The starting design was a 78-residue minibinder against a thioesterase superfamily protein from Eubacteriales.

Target sequence, possibly one domain of the protein: MIEPYERKTNYYETDQMAIIHHSNYVRYLEEARLYYMEQFGLPYRYVEEQGILIPVLGVSVEYKKSIVYGDTIVVQQWIDSFSPVKFSMCYEIRNKETGELHATATSKHCFVDKNLSPIRLRKGYPQIYEKFKSAAEQDREALDRRKKEQ

Starting binder sequence: GYYADLGDGLEPYIAIFDKNGKILLEAVFDKEDKNAKDLIKNDADFVKFLSDTEVLLKTEKGKYYIVDMKKKKIELKQ

Modelled complex:
Amino acid sequence: MIEPYERKTNYYETDQMAIIHHSNYVRYLEEARLYYMEQFGLPYRYVEEQGILIPVLGVSVEYKKSIVYGDTIVVQQWIDSFSPVKFSMCYEIRNKETGELHATATSKHCFVDKNLSPIRLRKGYPQIYEKFKSAAEQDREALDRRKKEQ
Amino acid sequence: GYYADLGDGLEPYIAIFDKNGKILLEAVFDKEDKNAKDLIKNDADFVKFLSDTEVLLKTEKGKYYIVDMKKKKIELKQ
């Protein structure tokens, strides 16, 4: 797996008690996903320039412990499923200083053209397909190693 | 017409699309399924429906397979 995405929390993301409002977690997932794609040579701008859009089909967040203003979070993420037409991701949001788990999440995505019609990623964009496939395989191998070490 | 799209990222995946790109059938197959691997390696495509859940695919090398998208089973047609 790649290095976790890291960011500091901002005051405008909190409620009146300095607790990060739950709606911001979805934005953190997007930031982390863009970082993830960059690490595998798939910056979102590059993918869009090729005529590929990757809409979010769904997001699920399970909140474990509150994030407070002043915390720095790290987001560990990986591709959970992948095919030529869609993929899903899993996320773990942790406190950088304490290692405490704040949330787990999933997201689902598909590949479409600018008319929002499905594309044939494997045949039409083989180099992009292979980069996604390679990222998914590396994540699977890393997860398998983690399970063996536990 | 209809077409097939196949992939082997984490597990073998087969989907059947209508002319507008709508997925009509899709299935994930066992990663050790040799027939699924052959279909994907040899760029198989849709030939016809055999039932509501079964399709005939043909590889570029001329092999025909019966694919049960519900039971997730693939048989070489002789």

The binder met a largely basic surface with its strands and loops. Its Tyr3 and Ala4 lay against target Arg120, Tyr13 covered target Ser83, Pro84 and Val85, and Phe17 also touched that valine. Binder Leu10 rested between a target strand and helix. Binder Asp8, Glu11, Glu26 and Asp43 formed salt bridges with target Lys133, Arg140, Lys86 and Arg122, respectively.

All structures and binding changes here came from a model's predictions, and none was measured. Each variant was built on the best design so far, called the working design, and every substitution was in the binder.

## Variant 1: Ala36Ile

Ala36, in the binder's helix, had no lasting contact with the target. Ala36Ile was classed as reducing predicted affinity and was dropped. The model could no longer place the binder reliably, which the contacts did not explain.

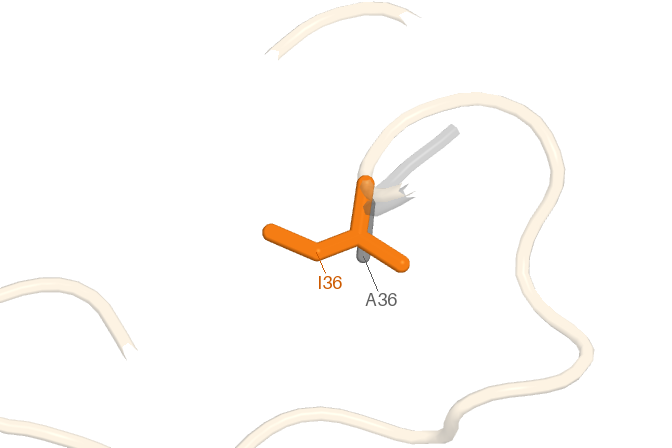
Ala36Ile, with the old side chain gray and the new one orange; target residues, blue in close-ups, are too distant to appear here. The close-ups each come from a single predicted structure, whose polar contacts are dashed; the description keeps to bonds found in a majority of the models.

## Variant 2: Leu10Ile

Leu10, on the second strand, lay against target Ser81, Ala136 and Arg140. With Leu10Ile in place, the binder was predicted to bind more loosely, so leucine stayed. No dependable binding mode emerged. Isoleucine branches closer to the backbone and may have fitted poorly in this version of the interface.

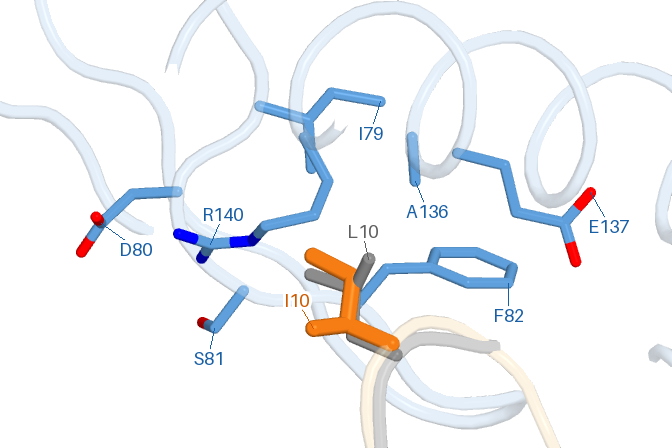
Leu10Ile among target residues including Ser81, Ala136, Glu137 and Arg140.

## Variant 3: Asp5Glu

Asp5, on the first strand, only grazed target Pro84, Val85 and Arg120. Asp5Glu improved modelled binding and entered the working design. Glu5 lay along target Arg120 and formed a salt bridge with it, probably because the extra methylene brought the carboxylate within reach.

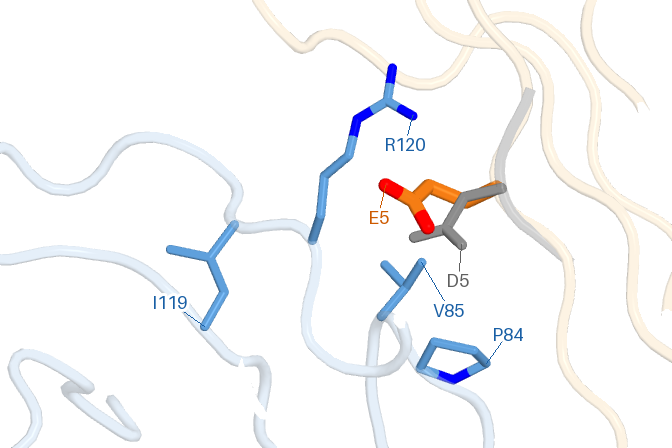
Asp5Glu beside target Pro84, Val85, Ile119 and Arg120.

## Variant 4: Ile40Glu

Ile40, in the helix, made glancing contact with target Arg122. The prediction for Ile40Glu was a large loss of affinity, and it was discarded. The binder's position became uncertain. Although an acid could in principle pair with the arginine, a hydrophobic residue may have been needed to seat the helix.

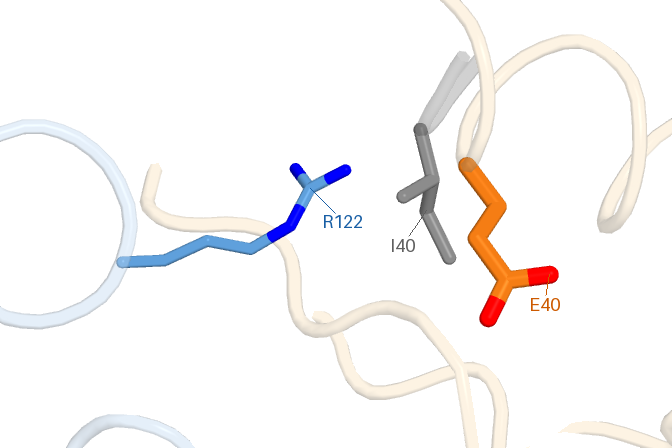
Ile40Glu, laid onto the earlier design's pose, near target Arg122.

## Variant 5: Leu6Asp/Leu10Lys/Glu11Gly

Leu6, on the first strand, brushed target Pro84 and Arg122. On the second, Leu10 touched target Ser81, Ala136, Glu137 and Arg140, and Glu11 paired with that arginine. Once Leu6Asp/Leu10Lys/Glu11Gly was introduced, computed binding was far weaker, and the set was rejected.

No reliable complex resulted. Two leucines had become charged, one of them positive near target Arg140, and glycine tends to destabilize strands. Any of these could have contributed.

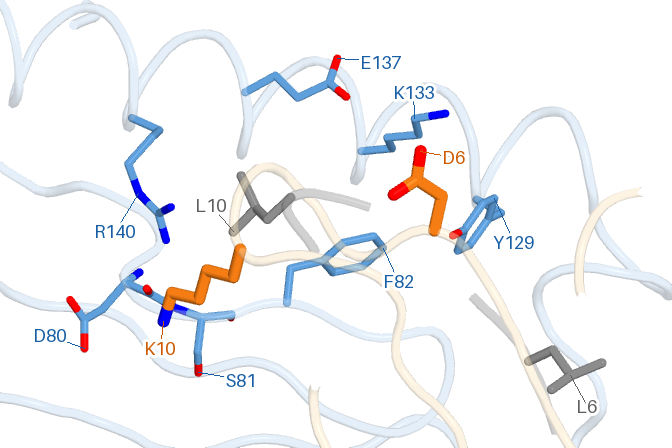
Leu10Lys and Leu6Asp, laid onto the earlier design's pose, with target residues including Ser81, Tyr129, Lys133 and Arg140.

## Variant 6: Tyr3Trp/Phe17Met/Asp43Tyr

Strand residues Tyr3 and Phe17 rested on target Arg120 and Val85, respectively, while loop residue Asp43 by now only skimmed target Arg122 and Lys123. Tyr3Trp/Phe17Met/Asp43Tyr improved predicted binding, and all three were carried forward.

Trp3 and Met17 kept the same partners, and Tyr43 lay against both target Arg122 and Lys123. Binder Glu5 and Ile23 gained contacts with target Val85 and Lys86, and binder Glu60 paired with target Lys123, though binder Glu11 lost its salt bridge. Aromatic rings suit the long side chains of arginine and lysine, which may have helped, but no substitution was tested alone.

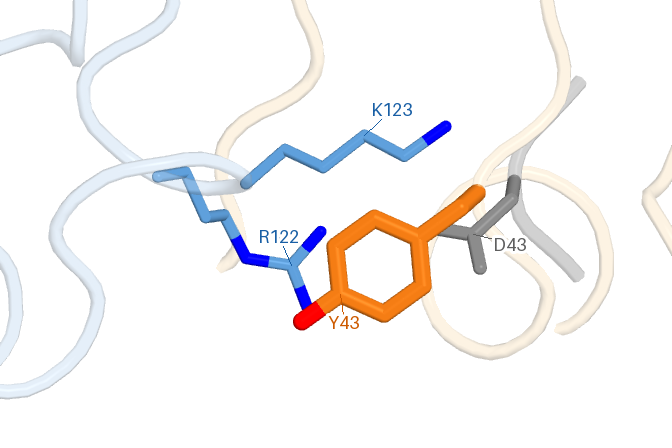
Asp43Tyr beside target Arg122 and Lys123.

## Variant 7: Glu60Asp

Loop residue Glu60 formed a salt bridge with target Lys123. Glu60Asp was classed as neutral for predicted affinity and was not kept. The shorter acid had no consistent target contact, suggesting that this bridge contributed little.

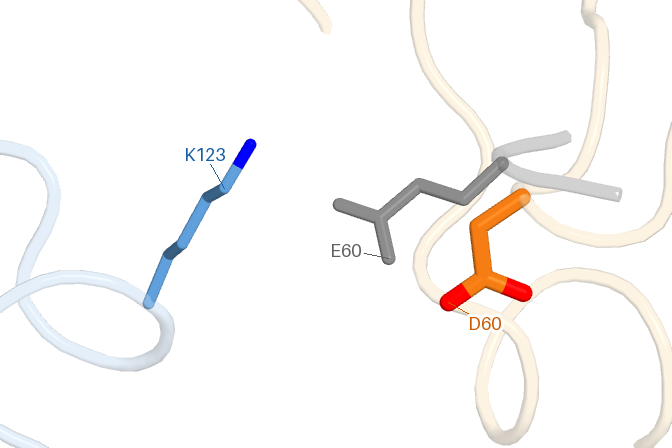
Glu60Asp with target Lys123.

## Variant 8: Leu10Ile/Ile14Leu/Ile40Val

Leu10 touched target Glu137 and Arg140, Ile14 on the same strand had no regular target partner, and Ile40 shared a backbone hydrogen bond with target Arg122. With Leu10Ile/Ile14Leu/Ile40Val, the binder was expected to bind about as before, and the working design stood.

Ile10 and Val40 preserved those contacts, and Leu14 still had none. Binder Asp8 gained packing against target Arg122, and binder Glu11 regained its bridge to target Arg140. Isoleucine at position 10 was therefore tolerated here, perhaps owing to the earlier gains or the accompanying substitutions.

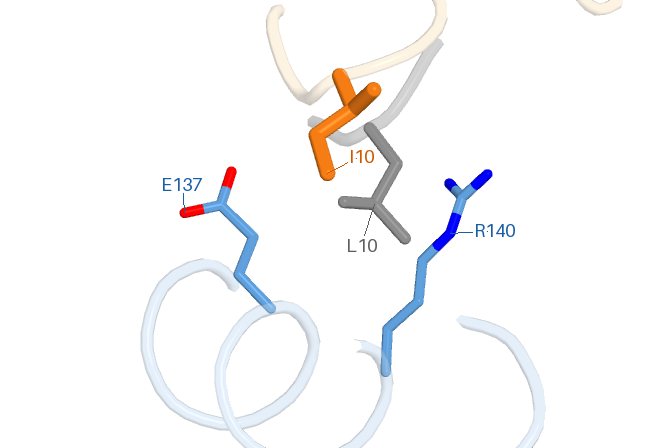
Leu10Ile beside target Glu137 and Arg140.

## Variant 9: Asp8Trp

Loop residue Asp8 bridged to target Arg122 and Lys133 and hydrogen-bonded to target Tyr129, although it sat near the target's acidic Glu130. Asp8Trp worsened modelled binding and was left out. Trp8 retained a backbone hydrogen bond with target Tyr129 and leaned on target Lys133, but that packing apparently could not replace the salt bridges and side-chain hydrogen bond.

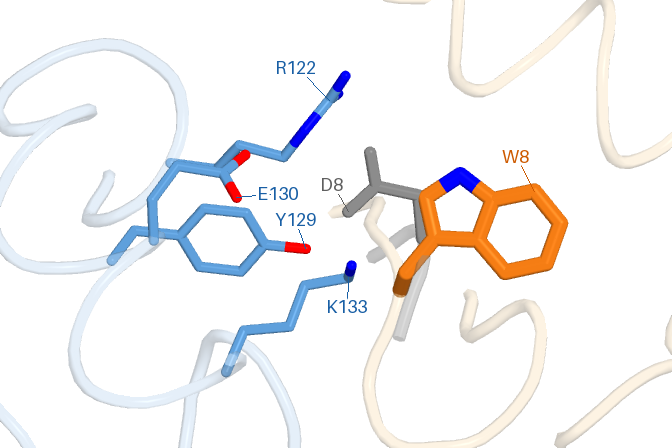
Asp8Trp among target Arg122, Tyr129, Glu130 and Lys133.

## Variant 10: Gly7Pro/Asp8Asn/Lys19Ile

Gly7, on the first strand, lightly touched target Pro84, Arg122 and Tyr129. Asp8 held its polar network, and loop residue Lys19 grazed target Pro118. Gly7Pro/Asp8Asn/Lys19Ile was predicted to be strongly affinity-reducing and was discarded.

The model found no convincing placement. Proline removes a backbone hydrogen-bond donor and could have distorted the strand, while asparagine lacks the charge for salt bridges. The individual effects could not be separated.

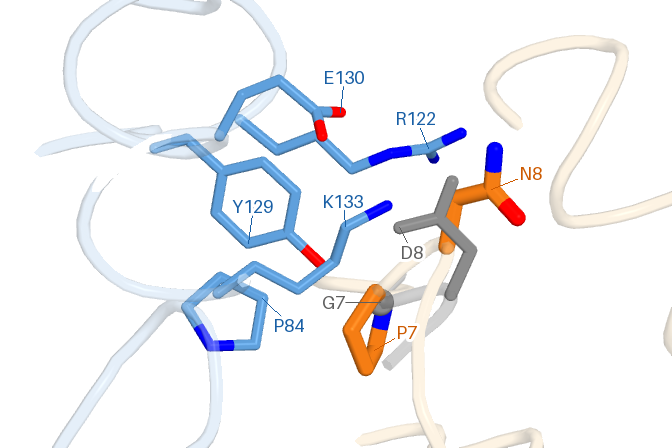
Asp8Asn and Gly7Pro with target Pro84, Arg122, Tyr129, Glu130 and Lys133.

## Variant 11: Lys19Met

Lys19 sat at the interface's edge, just reaching target Pro118. Once Lys19Met was made, predicted binding loosened, so lysine remained. Met19 touched the proline just as faintly, and binder Glu5 gained a hydrogen bond to the backbone of target Arg122. These contacts did not account for the loss.

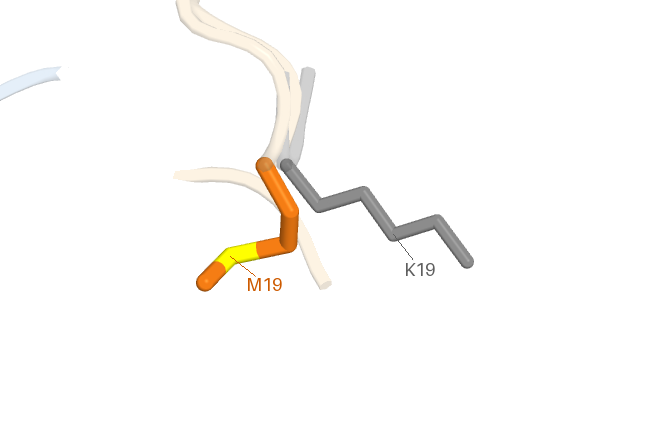
Lys19Met, with no target residue near enough to be drawn.

## Variant 12: Glu5Asp

Glu5 now rested on target Pro84 and Val85. Glu5Asp, a return to the starting residue, left computed binding about the same and was not adopted. Asp5 kept the valine contact, and binder Leu6 gained a backbone hydrogen bond with target Arg122. Length may have mattered less than in variant 3 because Glu5 was no longer bridging to target Arg120.

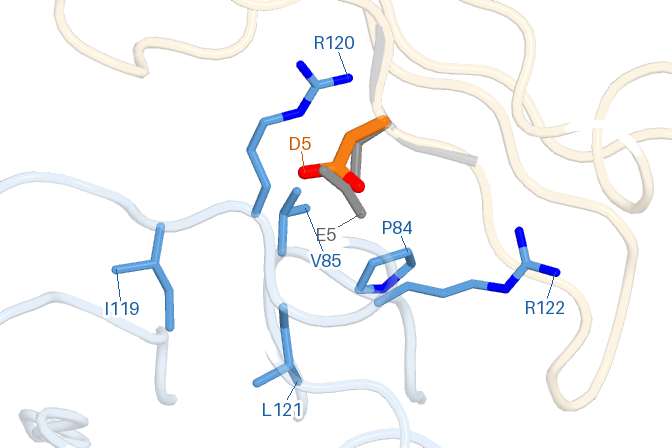
Glu5Asp with target Pro84, Val85 and Ile119 through Arg122.

## Variant 13: Ala4Arg/Asp8Leu/Asp45Glu

Target Arg120 shared a backbone hydrogen bond with binder Ala4 and a salt bridge with Asp45, on the binder's fourth strand. Asp8 engaged target Arg122, Tyr129 and Lys133. Ala4Arg/Asp8Leu/Asp45Glu was classed as greatly reducing predicted affinity and was rejected.

No trustworthy arrangement remained. Losing the acid at position 8 was a plausible cause, given Asp8Trp, but a new positive charge near target Arg120 or the longer acid at position 45 could also have hurt.

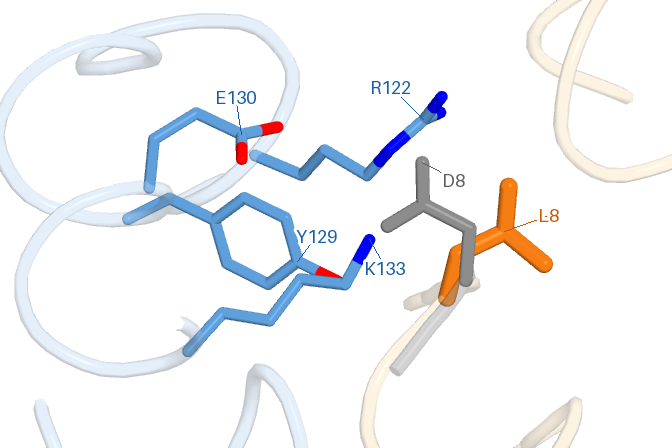
Asp8Leu among target Arg122, Tyr129, Glu130 and Lys133.

## Variant 14: Ala36Ile

Helix residue Ala36 still had no persistent target contact. With Ala36Ile added to the current working design, the binder was predicted to bind more tightly, and the substitution was kept. Ile36 had no steady contact either, so the interface did not explain the reversal from variant 1. The larger side chain may have supported the helix in this altered background.

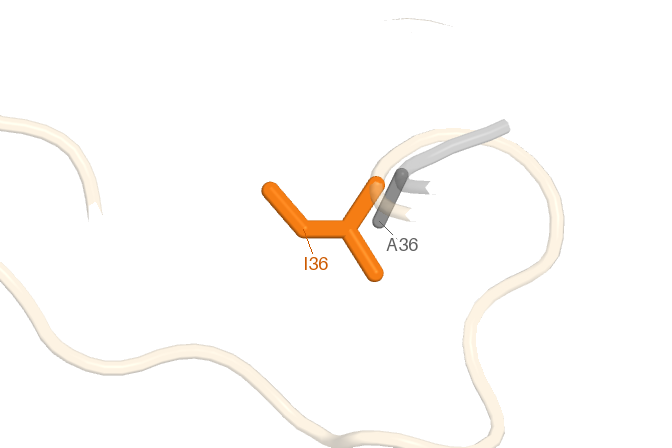
Ala36Ile, with no target residue close enough to show.

## Variant 15: Glu5Gln

Glu5 lay against target Pro84, Val85 and Arg120 and hydrogen-bonded to the backbone of target Arg122. Glu5Gln made little difference to modelled binding, and glutamate stayed. Gln5 kept the packing and bonded instead to the backbone of target Ile119 and Leu121, while binder Trp3 gained contact with that isoleucine. An amide both donates and accepts hydrogen bonds, and charge seemed dispensable here.

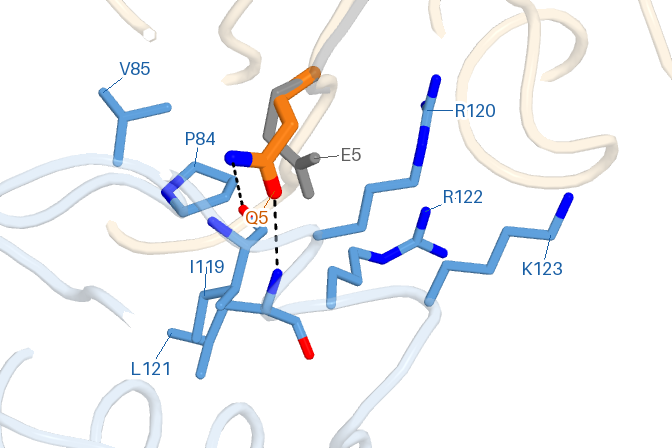
Glu5Gln with target Pro84, Val85 and Ile119 through Lys123.

## Variant 16: Glu5Gln/Leu10Ser/Tyr43Lys

Glu5 sat as just described, Leu10 touched target Ser81, Ala136, Glu137 and Arg140, and Tyr43 covered target Arg122 and Lys123. The prediction for Glu5Gln/Leu10Ser/Tyr43Lys was sharply reduced affinity, and the set was dropped.

Gln5 again bonded to the target backbone, Ser10 hydrogen-bonded to the backbone of target Phe82, and Lys43 scarcely reached target Lys123. Binder Met17 moved from target Val85 to Pro118, and binder Glu60 lost its bridge. Since Glu5Gln alone had been neutral, the likelier causes were lost packing at positions 10 and 43, or the new lysine facing positive charges.

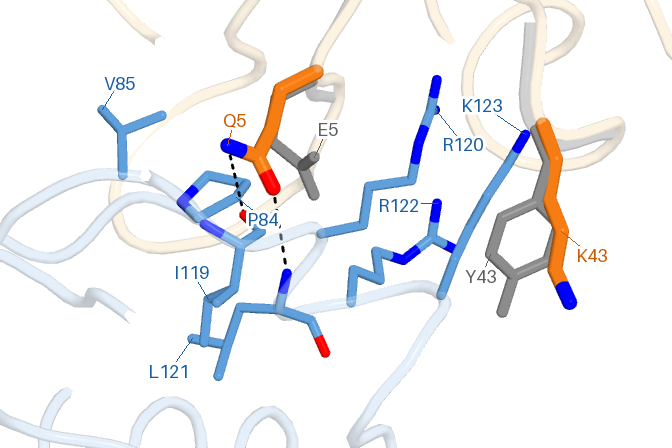
Glu5Gln and Tyr43Lys with target Pro84, Val85 and Ile119 through Lys123.

## The resulting design

The best design was variant 14, carrying Tyr3Trp/Asp5Glu/Phe17Met/Ala36Ile/Asp43Tyr. Its predicted binding was far better than the starting design's, and its interface was modelled with confidence.

Final binder sequence: GYWAELGDGLEPYIAIMDKNGKILLEAVFDKEDKNIKDLIKNYADFVKFLSDTEVLLKTEKGKYYIVDMKKKKIELKQ

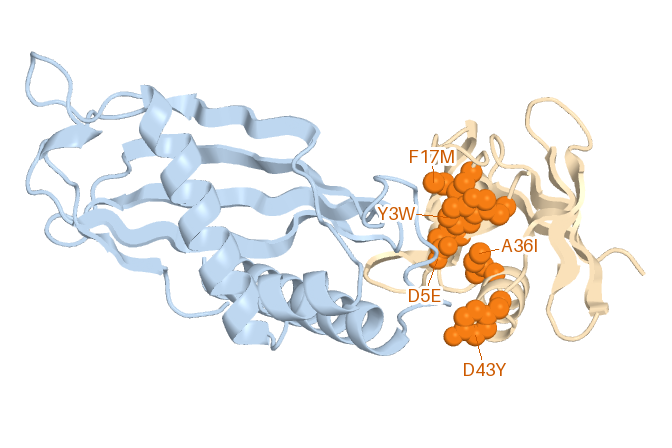
The whole final complex, with the target pale blue, the binder pale orange and side chains that differ from the start as orange spheres.

The predictions favored a binder that met this target's basic residues with both acids and packing surfaces. They preferred aspartate at position 8, facing target Tyr129 and Lys133, and an aliphatic residue at position 10, most dependably leucine, against the target helix. Position 5 accepted glutamate, glutamine or, in one background, aspartate.

The favored design also placed aromatics at positions 3 and 43 against target Arg120, Arg122 and Lys123, and methionine at position 17 on target Val85, though these arrived as a set. Binder Tyr13 and Glu26 contacted the target's Ser83 to Lys86 stretch but were never varied. In the binder's helix, position 40 suited a hydrophobic residue, while isoleucine at position 36 helped only after other changes.

The predictions argued against removing the acid at position 8, putting one at position 40, or replacing binder Lys19 with methionine. On the weaker evidence of combined substitutions, they also disfavored polar or charged residues at position 10, proline at position 7, and new positive charges facing the target's arginines and lysines.